# Shaping a helical minibinder against a NUDIX hydrolase

The starting design is a 63-residue minibinder, two helices joined by a loop, modelled against a NUDIX hydrolase from Methanobacteriales.

Target: MINNVFGLAVRVLLSDEEGKILILKRSTHSKTNPGKWELPGGKVDQGESFDQALIREVFEETKLKIYLEHVVGVSEQNLHLIRAVHIIMSGKVMDGELNLSKEHEGYAWVYFENLPEYPLADWLEYFVNQQMQLIKQEQAENNDNPSSKSIEPWLNSLKDSLDKFRKN

Starting design: MLSEEEKKILAKAKIIYPSAERSIRILEEVKKQNPPYAEDIQRVIRQVEKDLAMAEEIIAQFQ

Co-folded model of the target and the binder:
Amino acid sequence: MINNVFGLAVRVLLSDEEGKILILKRSTHSKTNPGKWELPGGKVDQGESFDQALIREVFEETKLKIYLEHVVGVSEQNLHLIRAVHIIMSGKVMDGELNLSKEHEGYAWVYFENLPEYPLADWLEYFVNQQMQLIKQEQAENNDNPSSKSIEPWLNSLKDSLDKFRKN
Amino acid sequence: MLSEEEKKILAKAKIIYPSAERSIRILEEVKKQNPPYAEDIQRVIRQVEKDLAMAEEIIAQFQ
């Protein structure tokens, strides 16, 4: 480990009714990852829970009201003397119409498996690449590639998979 | 021996287990360095630990 100082951020894989994930394009004037695509969210302010902070940040960034589900992953961003840790949660849109703040220059709703087509922020690229390895491993274990082109969410928790197994 | 469905669940568990384990190690370090958020971080750790425990159980059962 290069150093022990951590910055902390919370992010949401926010899905719509079709299972598409919201990504936001960072301003080209940003100090880090200028013009790159990222998930909604940001740094956690003191005095708020992670959920409160994330719901507030998403509303400020997009005007969307959201419901949070669970943690789906953790990613790191090495900034020389500081390691930024992004806690990534899943969530759903409850209400609102998307209207970006000045911090972001664009948005897109994309299927998770299509995220590599975008120039992603480095911490998100790392997370996406790890998740894509899980998807590729699952496809190889099936030996049948027609289902590998489906838009089936890889975001299913292990609990959901185990519950389906126990019902059989 | 294992059904196709059991093979799929086992494959997921074997991939999820090391990811969950790594996440917990990172989160424990973050917790130590962020006392005001320790309770929130611990809640996240507990959620990941449930996934880890399920993956571990599946691996033990199907091997």

The binder's middle covers the target's strands, including F6, V74 and I87, and its loop lies near target F50. Both ends rest on a target helix bearing L158, L162 and F165.

All structures and outcomes here are computed, not measured. Each mutant is compared with the parent sequence, the best design so far, and its substitutions are kept only if it does better.

## I15L, L27F and E29Y

How do these three helix 1 substitutions fare?

Prediction: Binding is greatly reduced. The original residues pack on target L134, V74, I87 and F6. Aromatic rings may crowd the strands, but the mutant has no reliable pose to show it.

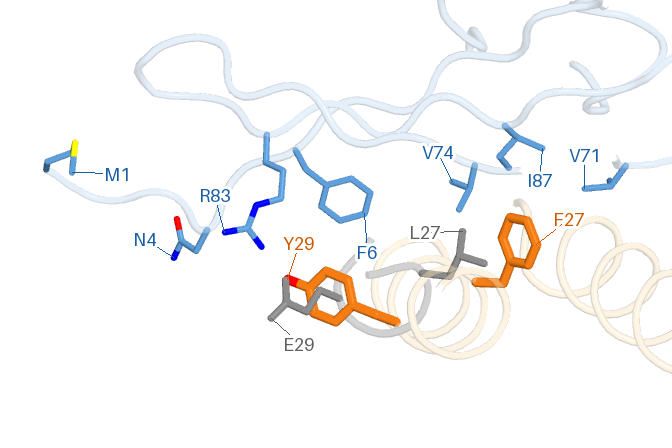
L27F and E29Y near target F6, V74 and I87, with old side chains gray, new ones orange and target residues blue. Each close-up shows one of several predicted models, with close polar atoms joined by dashes; a bond that most other predictions lack is treated as absent in the text.

## A13V

What does valine do here in helix 1?

Prediction: Predicted affinity is lower. Binder A13 only grazes target L158. A branched side chain may fit poorly, though the mutant's placement is uncertain.

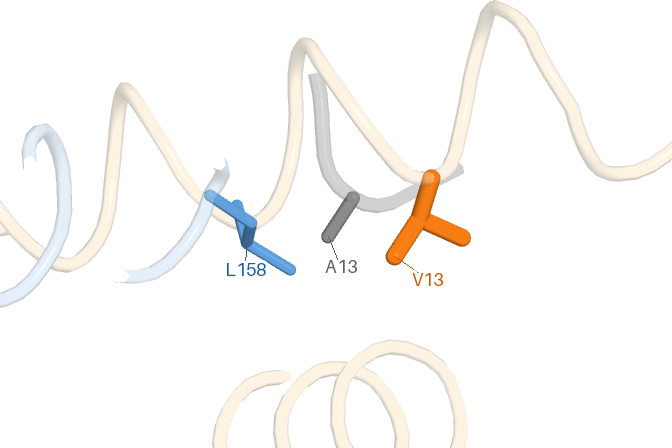
A13V near target L158, with the mutant laid onto the earlier pose.

## D40W, I58F and F62W

What comes of larger aromatics in helix 2?

Prediction: The mutant is predicted to bind far worse. Binder D40 hydrogen-bonds to the backbone of target F50, while I58 and F62 cover target L158, L162 and F165. Excess bulk is plausible, but no dependable pose emerges.

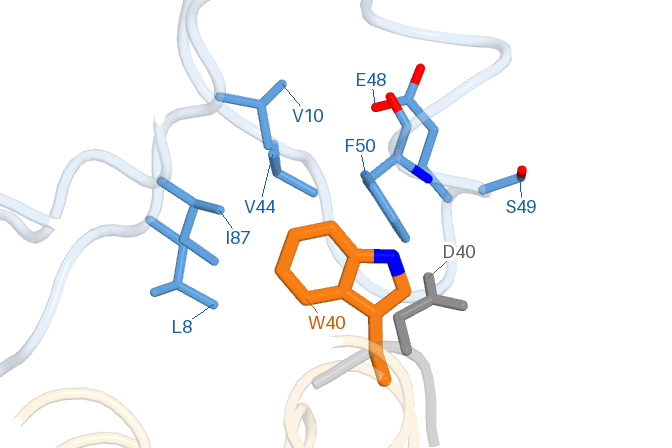
D40W near target S49 and F50.

## E5R, I16N, E29D and V30E

How does a more polar helix 1 fare?

Prediction: Binding is reduced, and the pose is uncertain. Binder I16 originally meets target L158, and V30 meets target F6, L8 and V85. Polar groups probably suit these oily surfaces poorly.

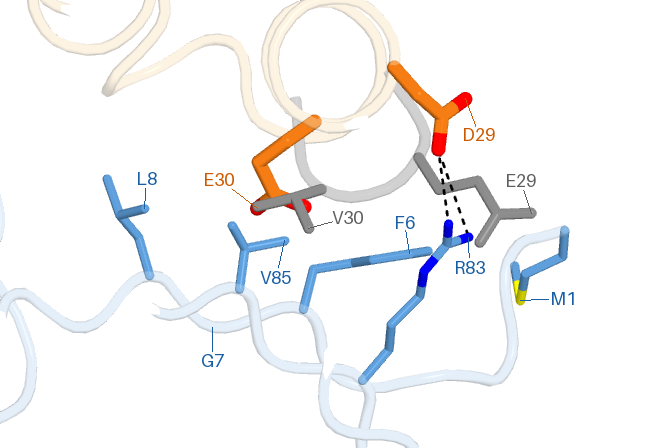
V30E and E29D near target F6, L8 and R83.

## D40S, I41A and D51H

What follows from this helix 2 trio?

Prediction: The combination is predicted to be deleterious. Shortening binder D40 and I41 may uncover target F50, though the model cannot place the mutant with confidence.

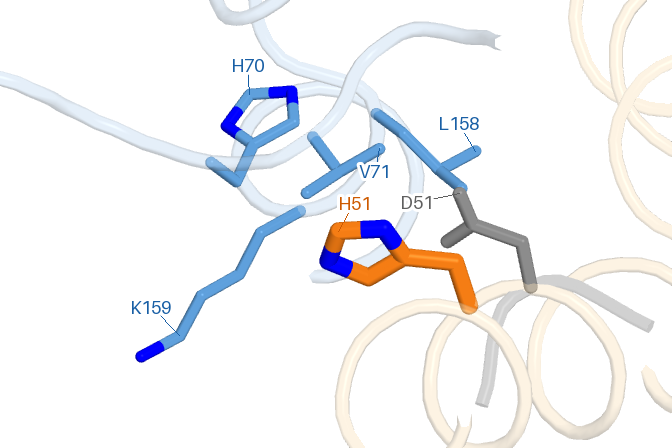
D51H near target V71, L158 and K159.

## R43E

Does reversing this helix 2 charge matter?

Prediction: Binding is essentially unchanged. Binder R43 forms a salt bridge with target D51, whereas glutamate finds no steady partner. That bridge appears dispensable, and the parent sequence stays.

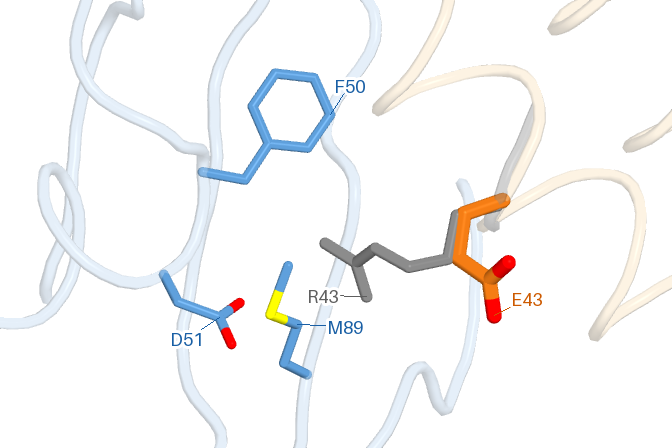
R43E near target D51.

## D51I

What if this helix 2 aspartate becomes isoleucine?

Prediction: Predicted affinity is higher. The aspartate hardly reaches target L158, while isoleucine packs against target L155 and N156. A nonpolar side chain probably suits this leucine-rich helix better than a charge. D51I is carried forward.

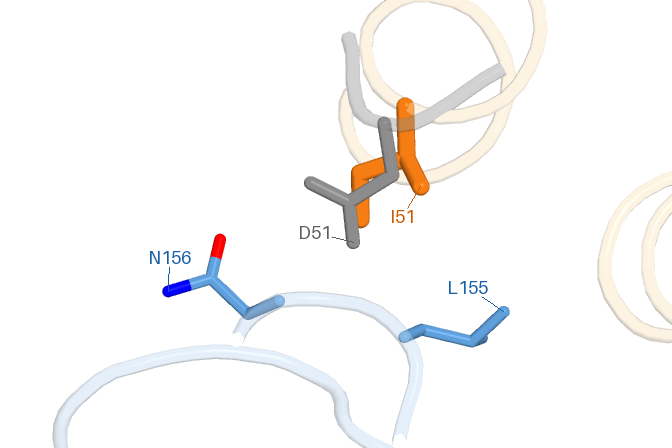
D51I near target L155 and N156.

## K12Q

How does glutamine compare with this helix 1 lysine?

Prediction: Binding is sharply reduced. Lysine packs on target L158 and hydrogen-bonds to target S161, but glutamine meets target L134 instead. Binder I9 also loses target F165, suggesting that this end of the helix loosens in the current pose.

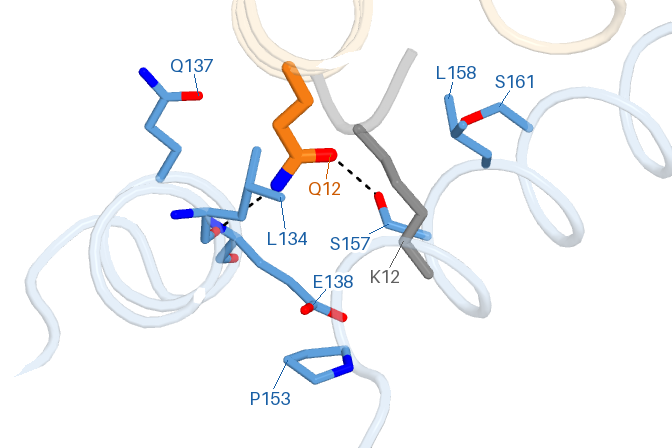
K12Q near target L134, L158 and S161.

## Q47R

What does arginine do midway along helix 2?

Prediction: Binding is improved. Arginine gives up glutamine's hydrogen bond to the backbone of target V71, keeps the packing there and adds a salt bridge to target D51, a likely source of the gain. The pose shifts, and binder K12 loses its bond to target S161. Q47R joins the parent sequence.

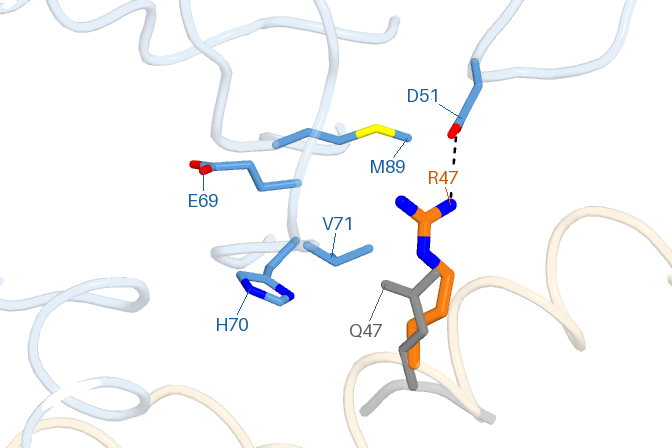
Q47R near target D51 and V71.

## I9V, A55G, E57S and I58L

How do these substitutions near the binder's ends fare?

Prediction: Predicted affinity is much lower. Position 57 loses its salt bridge to target R166, and L58 keeps target L162 but loses L158. Glycine may also destabilize helix 2, so no single cause stands out.

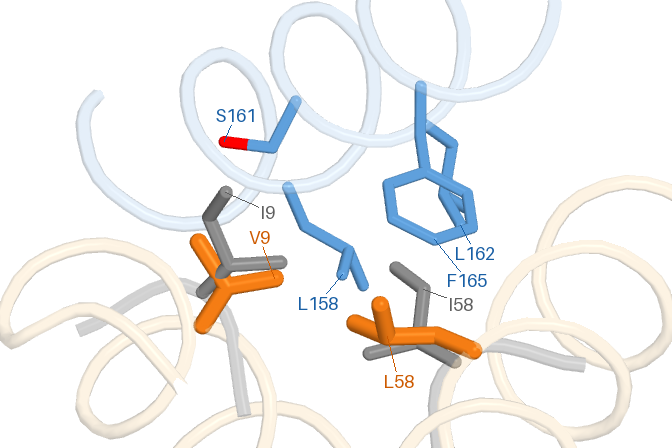
I58L and I9V near target L158, S161 and L162.

## A11S, R47T and E57N

What is the effect of three small polar residues?

Prediction: The mutant is predicted to bind much worse. The salt bridges to target D51 and R166 both vanish, probably because the replacements are short and neutral. Position 11 also stops packing on target E138.

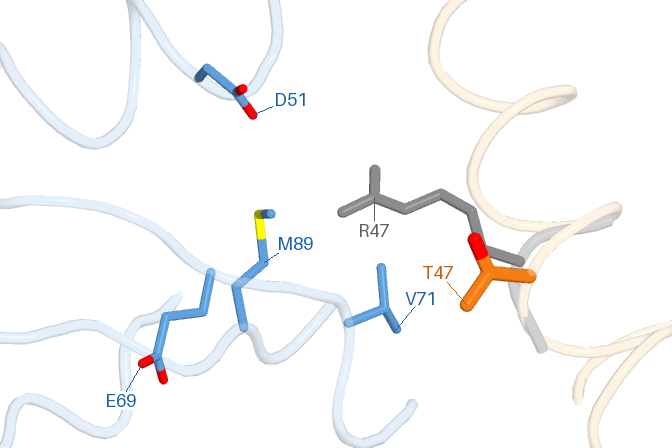
R47T near target D51 and V71.

## K12Q, K14R and Y37F

What happens when these helix 1 and loop substitutions combine?

Prediction: Predicted affinity is higher. Binder R14 keeps target E138 and adds a hydrogen bond to target N142, while F37 preserves tyrosine's packing around target F50. Q12 now meets target L155. Since the pose shift, K12 only brushes target S157, so replacing it may cost less than before. All three are kept, with credit unresolved.

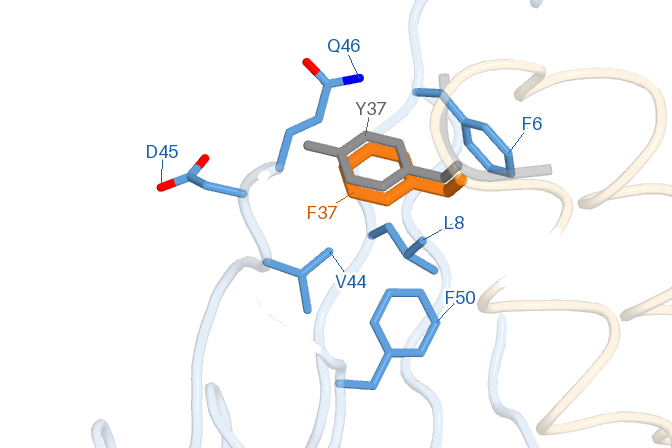
Y37F near target L8, V44 and F50.

## I9A, S19A and P36F

What do two helix 1 alanines and a loop phenylalanine do?

Prediction: Together they are predicted to be neutral. Position 9 still touches target F165, but position 19 loses its hydrogen bond to target Q131, and F36 scarcely reaches target Q46. New packing on target W154 may compensate. None is kept.

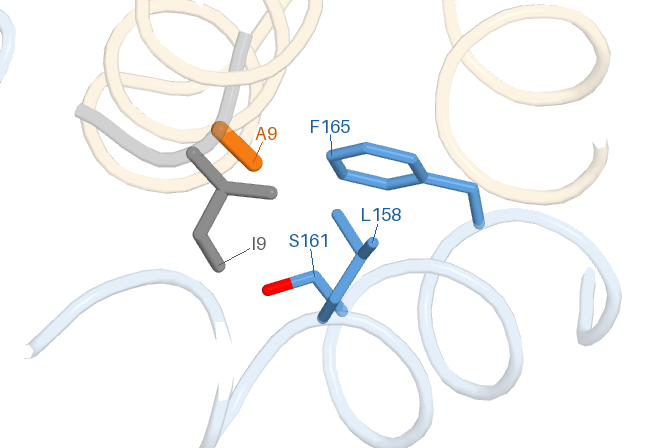
I9A near target S161 and F165.

## Q33E

Does an acid at the end of helix 1 matter?

Prediction: Binding is about the same. A hydrogen bond to target R83 becomes a salt bridge, with no evident benefit. Binder Q33 stays.

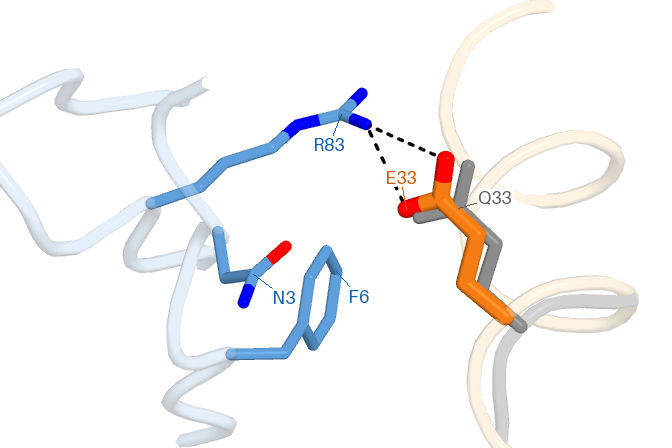
Q33E near target R83.

## Q33M

How does methionine fare at the same position?

Prediction: This substitution is also predicted to be neutral. It trades the bond to target R83 for packing on target V5. The position seems tolerant, and glutamine remains.

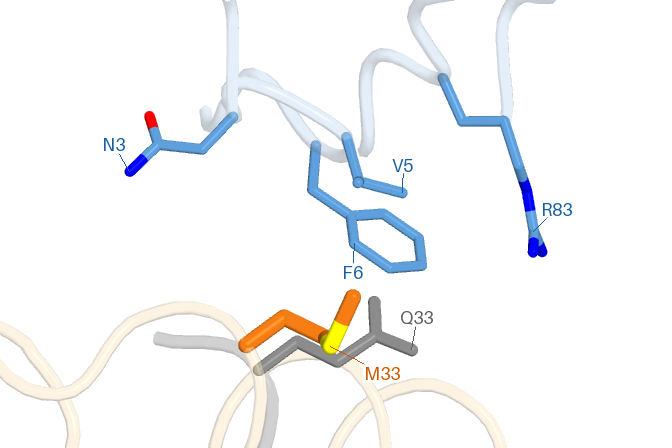
Q33M near target V5 and R83.

## R14S

What if this helix 1 arginine becomes serine?

Prediction: Predicted affinity falls steeply. Arginine reaches target E138 and N142, while serine holds no steady contact. Binder I15 and P18 also lose packing on target I135 and L134, so a long side chain may help seat this stretch.

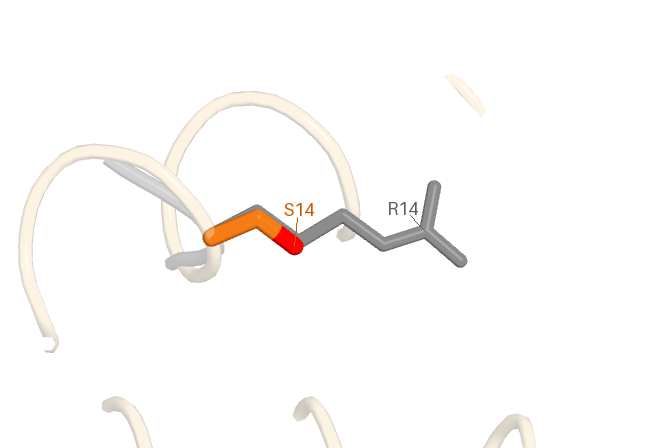
R14S, with the old binder laid onto the new pose and no target residue close enough to draw.

## P18I, N34L, V44I and F62L

How do four aliphatic substitutions across the binder fare?

Prediction: Binding is improved. Binder L34 adds target L8 to its contact with F6. I18, I44 and L62 keep their predecessors' partners, while Q12 and I15 gain target W154, although R14 loses its contacts. Fuller nonpolar packing and removal of a helix proline may both contribute. All four are carried forward.

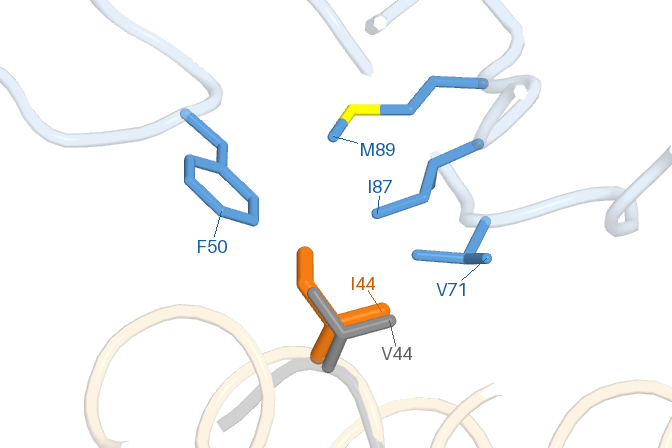
V44I near target F50, V71 and I87.

## A11G, S19P and I44V

What comes of these substitutions in both helices?

Prediction: The mutant is predicted to bind worse. Valine at binder position 44 touches the same residues as isoleucine, but binder I15 loses target W154. Glycine and proline may disturb helix 1.

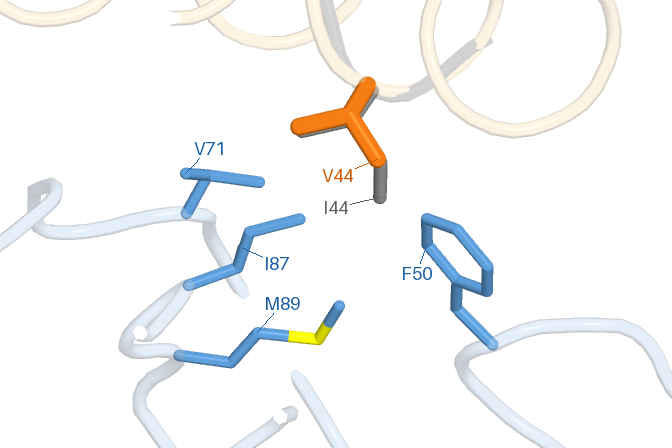
I44V near target F50, V71 and I87.

## I15Y, E29L, R47K and E57R

What is the result of one aromatic substitution and three at charged positions?

Prediction: The set is predicted to be strongly deleterious. Binder Y15 hydrogen-bonds to the backbone of target Q131 but loses target I135, E138 and W154. Positions 29 and 57 lose salt bridges to target R83 and R166, while K47 retains the one to target D51. Several losses may add up.

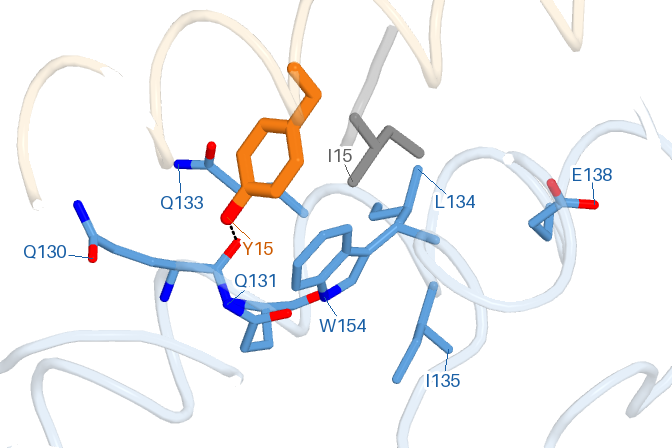
I15Y near target Q131, L134 and W154.

## What this target wants

The best design carries K12Q, K14R, P18I, N34L, Y37F, V44I, Q47R, D51I and F62L. It is predicted to bind far better than the starting design, with a confidently modelled interface.

Final design: MLSEEEKKILAQARIIYISAERSIRILEEVKKQLPPFAEDIQRIIRRVEKILAMAEEIIAQLQ

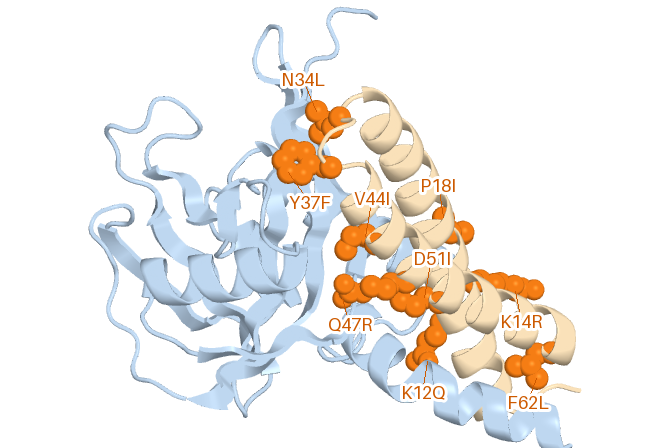
The final complex, with the target pale blue, the binder pale orange and side chains that differ from the start as orange spheres.

The predictions favor broad, mostly aliphatic packing. Binder I15, I16 and I18 cover target L134, W154 and L155. Binder I26, L27, V30 and L34 cover the strands, while F37, I41 and I44 surround target F50. Binder I51, M54, I58 and L62 follow the target helix from L155 to F165.

Single substitutions best support isoleucine at binder position 51, arginine at 47 facing target D51, and a long side chain at 14. Mixed mutants suggest keeping binder E57 opposite target R166. Binder positions 33 and 43 tolerate the substitutions tried, while position 12 appears to depend on context.

The predictions generally disfavor larger aromatics at packed helix positions, polar residues on nonpolar patches, and new glycine or proline within helices, though these lessons come from substitutions made together.